Client: A tyrosine on one helix of the target, an ArsR family transcriptional regulator from Natronomonas, lies where all three CDR loops of my nanobody meet.

The target sequence is: MPDETELTEGDAGEPRWDEGALDAVSSPDALFRALANRTRRRVLGYLLEREDATFEELIDILTGWVASEGVVVGPDERRQLEIRLYHHHLPLLADSGLVAYDREEMEIRLETVPDAVADLIRFSTRIEQPPESE

The starting nanobody is: QVQLVESGGGLVQPGGSLRLSCVDSRSTVRRSINNWYRQAPGKERELVAALLLLGSTDYADSVKGRFTISRDNAKNTVYLQMRDLKPEDTAVYYCNLSIFLSREPDPWGQGTQVTVSS

Here is the predicted structure of the unmutated complex.
């Protein structure tokens, strides 16, 4: 398993849970592990609406979300996000069957997923939405 | 298959400079993170410098301000400019590409020796 911090709950869930509804991810535990990180939820939510994005677009969107929370994103913080997205988050999402890279278009794309998986992504992004007080 | 060839190493006195080159025969440098690693005898291989996909750089603390990573896309070449070299910089230097979302092992060069001694 890649980053155990990303999988910290000590979840011993069964990999055979209702596999027909989550074929694209292979198990509910794998799907929940993919969703157990703020950056990954934001990436998946964006791709669910837009289908695809370049690496730079994802970095721009993610820094925009952090800025909307009142946090200044300097060059060092942006560079760390680039490193984590490139080396950890996107590979984890690809290994989970949720995203692919289209080398011809140079874009990250959401894989075709069962409706149940898409619904879970949608629900998870409601928690990440900016405050409505505006 | 991606093939990487390092060059530019050699023997240099403390305070001297060298520029390492890494030529990529398959033109993948612009679509990957470009890395330089080094390995001194008896030590673990360590990351020295990285040129990230969007152009940012990252350096090991021990080389900040002395080493500069750069890329020439027209020549499919990654450089490591090393200045103010010290005996502790003695190592075999390797270039490596972290190819975006590749299931294949990342390609490595065969290494070039840098020796800093009086």
């Amino acid at each position: 398993m890649p980053d155990e911090t990303e999988l910290t709950e000590g979840d011993a869930g069964e990999p055979r849970w209702d596999e027909g509804a989550l074929d694209a991810v292979s198990s509910p535990d794998a799907l929940f592990r993919a969703l157990a990180n703020r950056t990954r939820r934001r990436v998946l939510g964006y791709l669910l609406e837009r289908e695809d994005a370049t690496f730079e677009e994802l970095i721009d969107i993610l820094t925009g979300w952090v800025a909307s929370e009142g946090v200044v994103v300097g060059p060092d913080e942006r560079r760390q996000l680039e490193i984590r997205l490139y080396h950890h988050h996107l590979p984890l999402l690809a290994d989970s069957g949720l995203v692919a890279y289209d080398r011809e278009e140079m874009e990250i794309r959401l894989e075709t997923v069962p409706d149940a998986v898409a619904d879970l992504i949608r629900f998870s992004t409601r928690i990440e939405q900016p405050p409505e007080s505006e | 298959q991606v093939q990487l060839v390092e060059s530019g190493g050699g023997l240099v006195q403390p305070g001297g400079s060298l520029r390492l080159s890494c030529v990529d025969s398959r033109s993948t440098v612009r679509r990957s993170i470009n890395n330089w690693y080094r390995q001194a005898p008896g030590k673990e291989r360590e990351l020295v410098a990285a040129l990230l996909l969007l152009g940012s750089t990252d350096y090991a603390d021990s080389v900040k301000g002395r080493f500069t990573i750069s890329r020439d896309n027209a020549k499919n070449t990654v450089y490591l400019q090393m200045r103010d070299l010290k005996p502790e910089d003695t190592a075999v230097y390797y270039c490596n590409l972290s190819i975006f979302l590749s299931r294949e092992p990342d390609p490595w060069g065969q290494g070039t020796q840098v020796t800093v001694s009086s």

How do they fit together?

Consultant: Every structure and outcome here is a computed estimate, with no experiment behind it. Numbering each chain sequentially, rather than by an antibody scheme, that tyrosine is Y86. Binder I33, L53 and F100 lie against it, while I33, S98 and F100 make backbone hydrogen bonds with it. To one side, CDR2 meets target F55, I59, R79, E82 and I83. To the other, CDR3 covers target L90, P91 and Y101.

Client: What happens with I33D and L101I in the nanobody?

Consultant: The mutant ranks far worse than the start. In CDR1, I33 rests on target Y86 and H87, and in CDR3, L101 covers target L90, P91 and Y101. The mutant has no reliable pose, so its contacts are unknown. Burying a charge against those rings may be costly, but isoleucine's branching could also matter.

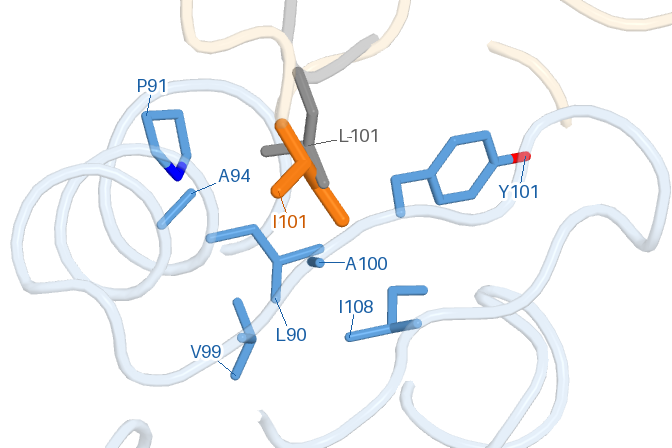
Binder L101I beside target L90, P91 and Y101, with the old side chain gray, the new one orange and target residues blue. Throughout, dashed lines are the polar contacts of just the one model drawn; the text follows the consensus of the predictions, so the two can differ.

Client: And L52F?

Consultant: Predicted affinity decreases sharply. L52 in CDR2 fits against target R79 and I83, and with phenylalanine the nanobody cannot be placed with confidence. Both side chains are hydrophobic, so I suspect the ring's size or shape.

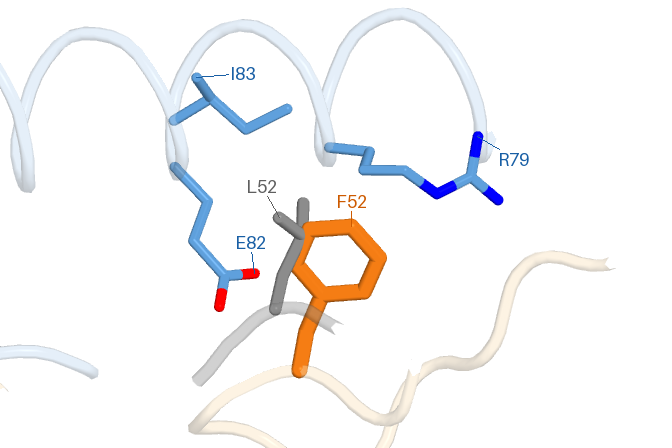
Binder L52F with target R79, E82 and I83.

Client: How about D58T with L101F?

Consultant: That pair ranks far worse. D58 in CDR2 originally touches target R79, and threonine removes a complementary charge there. Phenylalanine may also crowd the leucine's site by target P91. Without a dependable model of the complex, neither explanation takes precedence.

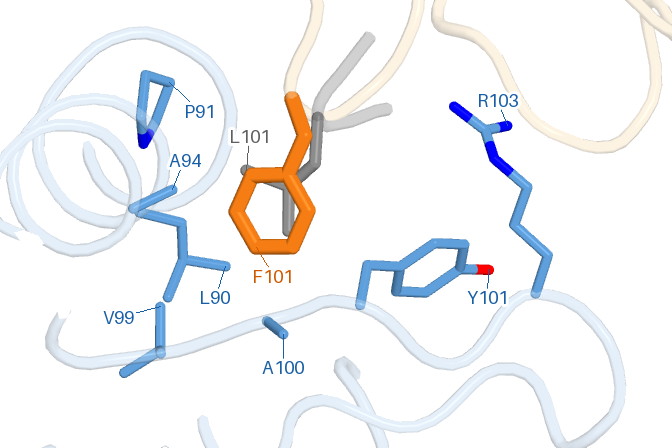
Binder L101F near target L90, P91, A94 and Y101.

Client: What do S56A and L101D do?

Consultant: They bring a large decrease in predicted affinity, and the binding geometry is uncertain. S56 in CDR2 only grazes target R79 and E82, whereas L101 occupies a largely nonpolar patch. Aspartate there is the likelier problem, though it is not isolated.

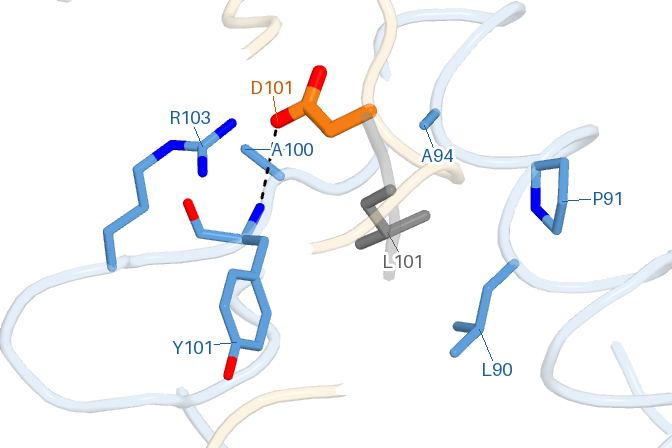
Binder L101D with target L90, P91 and Y101.

Client: What about F100Y?

Consultant: It ranks far worse. F100 in CDR3 nestles among target F55, Y86, L90, Y101 and I108, and no credible pose emerges with tyrosine. The only addition is a hydroxyl, which presumably finds too little room or no hydrogen-bond partner in that pocket.

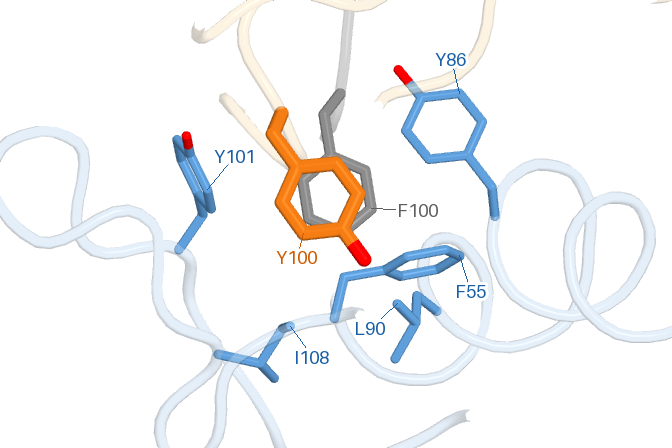
Binder F100Y among target F55, Y86, L90, Y101 and I108.

Client: And L53D together with L101F?

Consultant: Predicted affinity decreases greatly, so the start remains the incumbent, the best design so far. L53 in CDR2 leans on target F55 and Y86, aromatic surfaces that offer a carboxylate little in exchange for lost water. The new contacts are unresolved, and L101F may share responsibility.

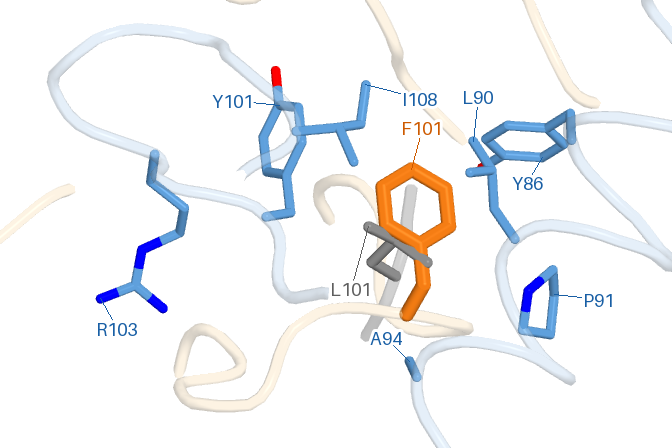
Binder L101F beside target Y86, L90, P91 and Y101.

Client: How do L53V and S56D fare?

Consultant: This mutant ranks better and becomes the incumbent. Valine keeps the contact with target Y86 and trades F55 for M106, remaining in hydrophobic company. Binder D56 sits near target E82, a like-charge pairing that does not explain a gain. Elsewhere, binder R31 now packs against target E104, and binder L52 against target E82. The loops may settle more favorably, but neither substitution can take sole credit.

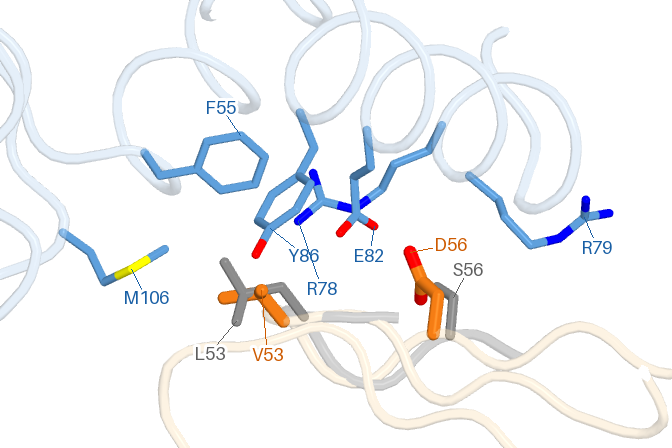
Binder L53V and S56D with target F55, R79, E82, Y86 and M106.

Client: What does R31N do on that background?

Consultant: Predicted affinity decreases. R31 in CDR1 touches target E104 and M106 and forms a salt bridge with the glutamate. Asparagine retains M106 and hydrogen-bonds to the backbone of target R103. In this setting, that bond apparently does not repay the lost charge pair.

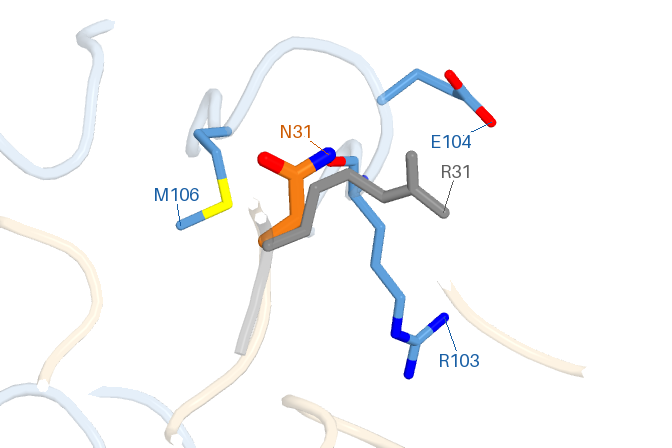
Binder R31N near target R103, E104 and M106.

Client: And V53N with D58E?

Consultant: Against the incumbent, it ranks far worse, with no trustworthy placement. V53 contacts target Y86 and M106, while D58 now forms a salt bridge with target R79. Asparagine may be too polar for the first site, or glutamate too long for the second, despite keeping the charge.

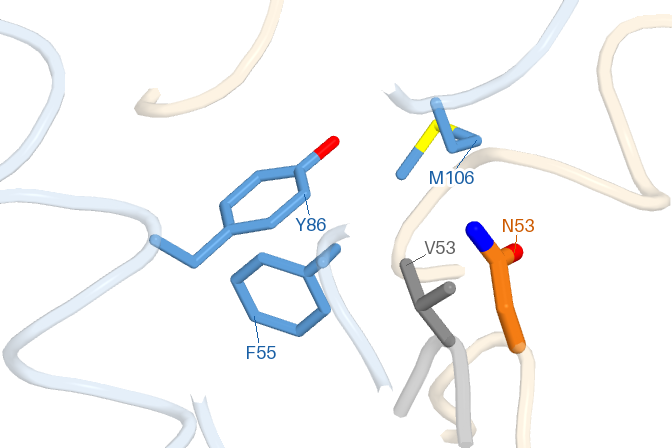
Binder V53N laid onto the earlier design's pose, with target F55, Y86 and M106.

Client: What comes of F100L?

Consultant: The mutant ranks worse. Leucine still reaches target Y86, L90 and Y101 and keeps the backbone hydrogen bond with Y86, but loses the one with target R103. Packing also disappears between binder R31 and target E104, and between binder V53 and target M106. The larger ring probably helps seat the neighboring loops.

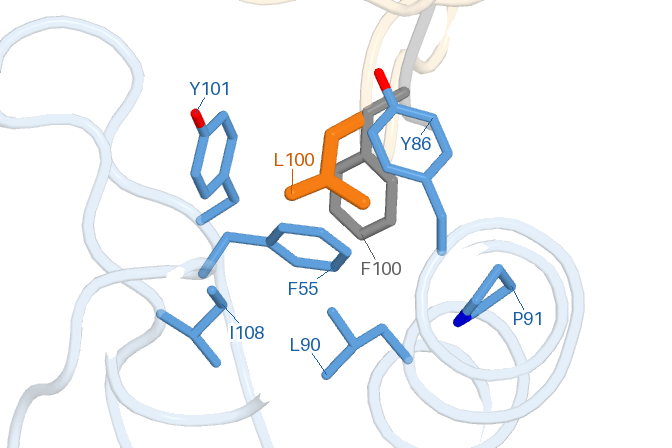
Binder F100L among target F55, Y86, L90 and Y101.

Client: And F100Y on the present incumbent?

Consultant: Predicted affinity decreases steeply. Phenylalanine here lies against target Y86, L90 and Y101, while tyrosine again leaves the pose undetermined. The same result on both backgrounds suggests that the pocket itself disfavors the hydroxyl.

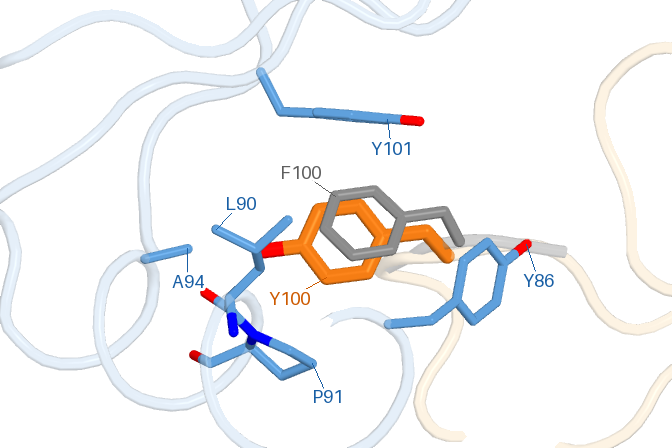
Binder F100Y superimposed on the earlier design's pose, beside target Y86, L90 and Y101.

Client: What about R31K, L54R and L101T together?

Consultant: They rank far worse and yield no convincing complex. L54 in CDR2 sits among target F55, E56, I59 and E82. Arginine might seem suited to those glutamates, but could spoil the nonpolar packing. Lysine may also alter the salt bridge to target E104, and threonine offers less surface to target P91, A94 and Y101. These effects cannot be separated.

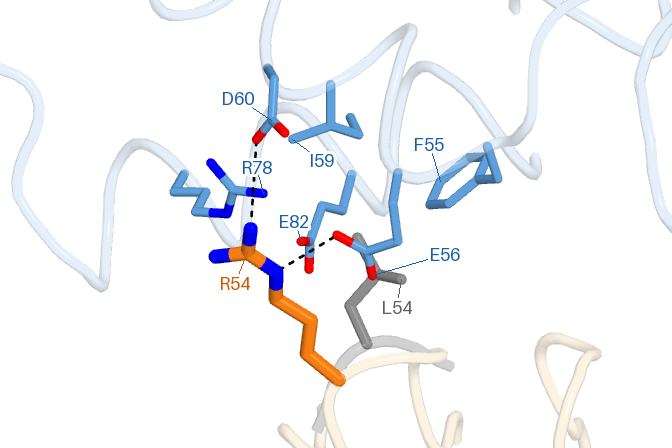
Binder L54R with target F55, E56, I59 and E82.

Client: How does L101M do?

Consultant: Predicted affinity increases, making this the incumbent. Leucine touches target P91, A94 and Y101, whereas methionine touches L90, P91 and Y101, without the backbone hydrogen bond to target R103. Binder R30 also gains a salt bridge with target E104. A flexible, unbranched hydrophobic chain plausibly follows this surface more closely.

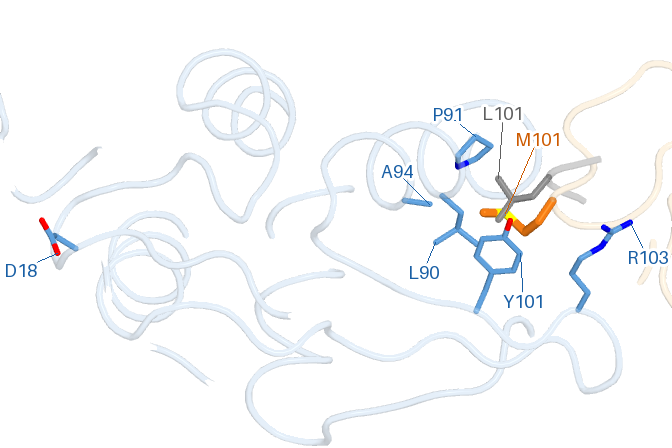
Binder L101M beside target L90, P91, A94 and Y101.

Client: What happens with R31N, D56S and S98E?

Consultant: The combination ranks better, and all three are carried forward. In CDR3, E98 keeps serine's backbone hydrogen bond with target Y86 and adds a hydrogen bond to target H87. Restoring binder S56 preserves contact with target R79 while removing the negative charge beside E82. Binder N31 keeps target M106 and bonds to the backbone of target R103, a residue that binder F100 now also packs against. The salt bridges from binder R30 and R31 to target E104 are lost. Since R31N alone ranks worse on an earlier background, the other substitutions may be outweighing it.

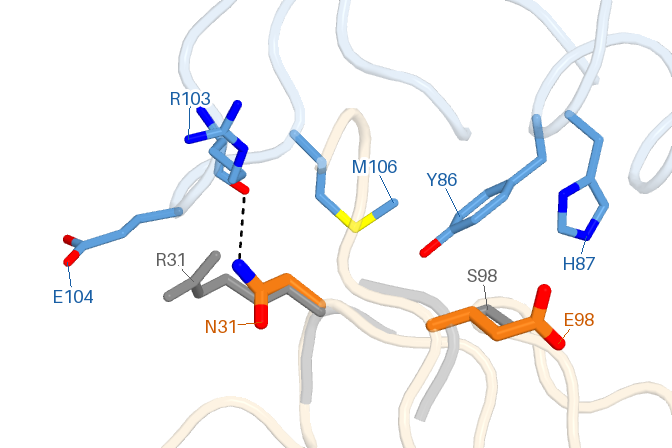
Binder R31N and S98E with target Y86, H87, R103, E104 and M106.

Client: And L54K, F100L and R103N, all in the nanobody?

Consultant: There is a large decrease in predicted affinity, and no pose is secure enough to interpret. Lysine puts a charge where L54 meets target F55 and I59. Leucine removes the F100 ring, a change already unfavorable alone. The binder's own R103, in CDR3, gives up the charge that pairs with target D95. Any of these could contribute.

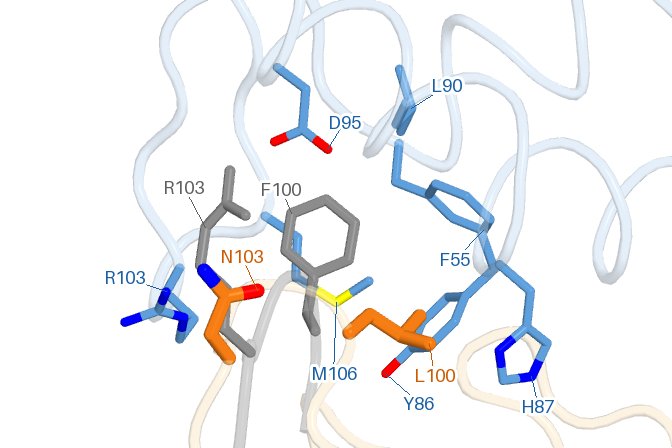
Binder F100L and R103N laid onto the earlier design's pose, near target F55, Y86, L90 and D95.

Client: Which design is best overall?

Consultant: The one carrying R31N, L53V, S98E and L101M, with position 56 back to serine. It ranks far better than the start, and its interface is predicted with confidence.

Its sequence is: QVQLVESGGGLVQPGGSLRLSCVDSRSTVRNSINNWYRQAPGKERELVAALLVLGSTDYADSVKGRFTISRDNAKNTVYLQMRDLKPEDTAVYYCNLEIFMSREPDPWGQGTQVTVSS

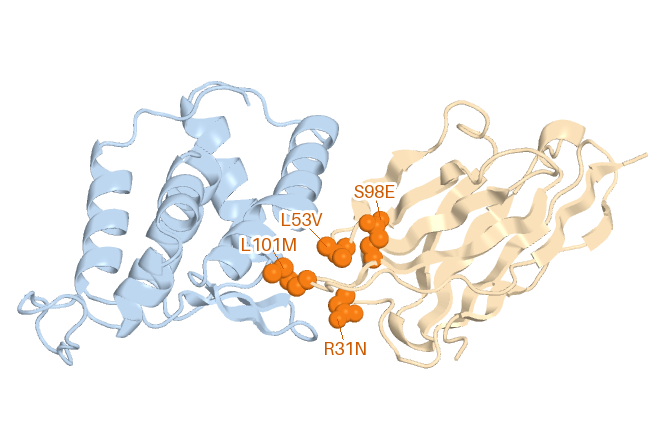
The whole final complex, with the target pale blue, the binder pale orange and side chains that differ from the start as orange spheres.

Client: So what does this target want from a binder?

Consultant: The predictions favor hydrophobic packing and backbone hydrogen bonds around target Y86. On the binder, that means phenylalanine at 100, flexible methionine at 101, and aliphatic side chains at 33, 52, 53 and 54. Around them, the best model has polar partners: binder E98 for target H87, binder R103 for target D95, and binder R30 and N31 for the target backbone at E104 and R103. Neutral serine at binder 56 avoids a like charge beside target E82.

The clearest things to avoid in the binder are tyrosine or leucine at 100 and phenylalanine at 52, each unfavorable on its own. Charged or polar residues at 33, 53, 54 and 101 also look unfavorable, as do isoleucine and phenylalanine at 101, although that evidence comes only from combined substitutions.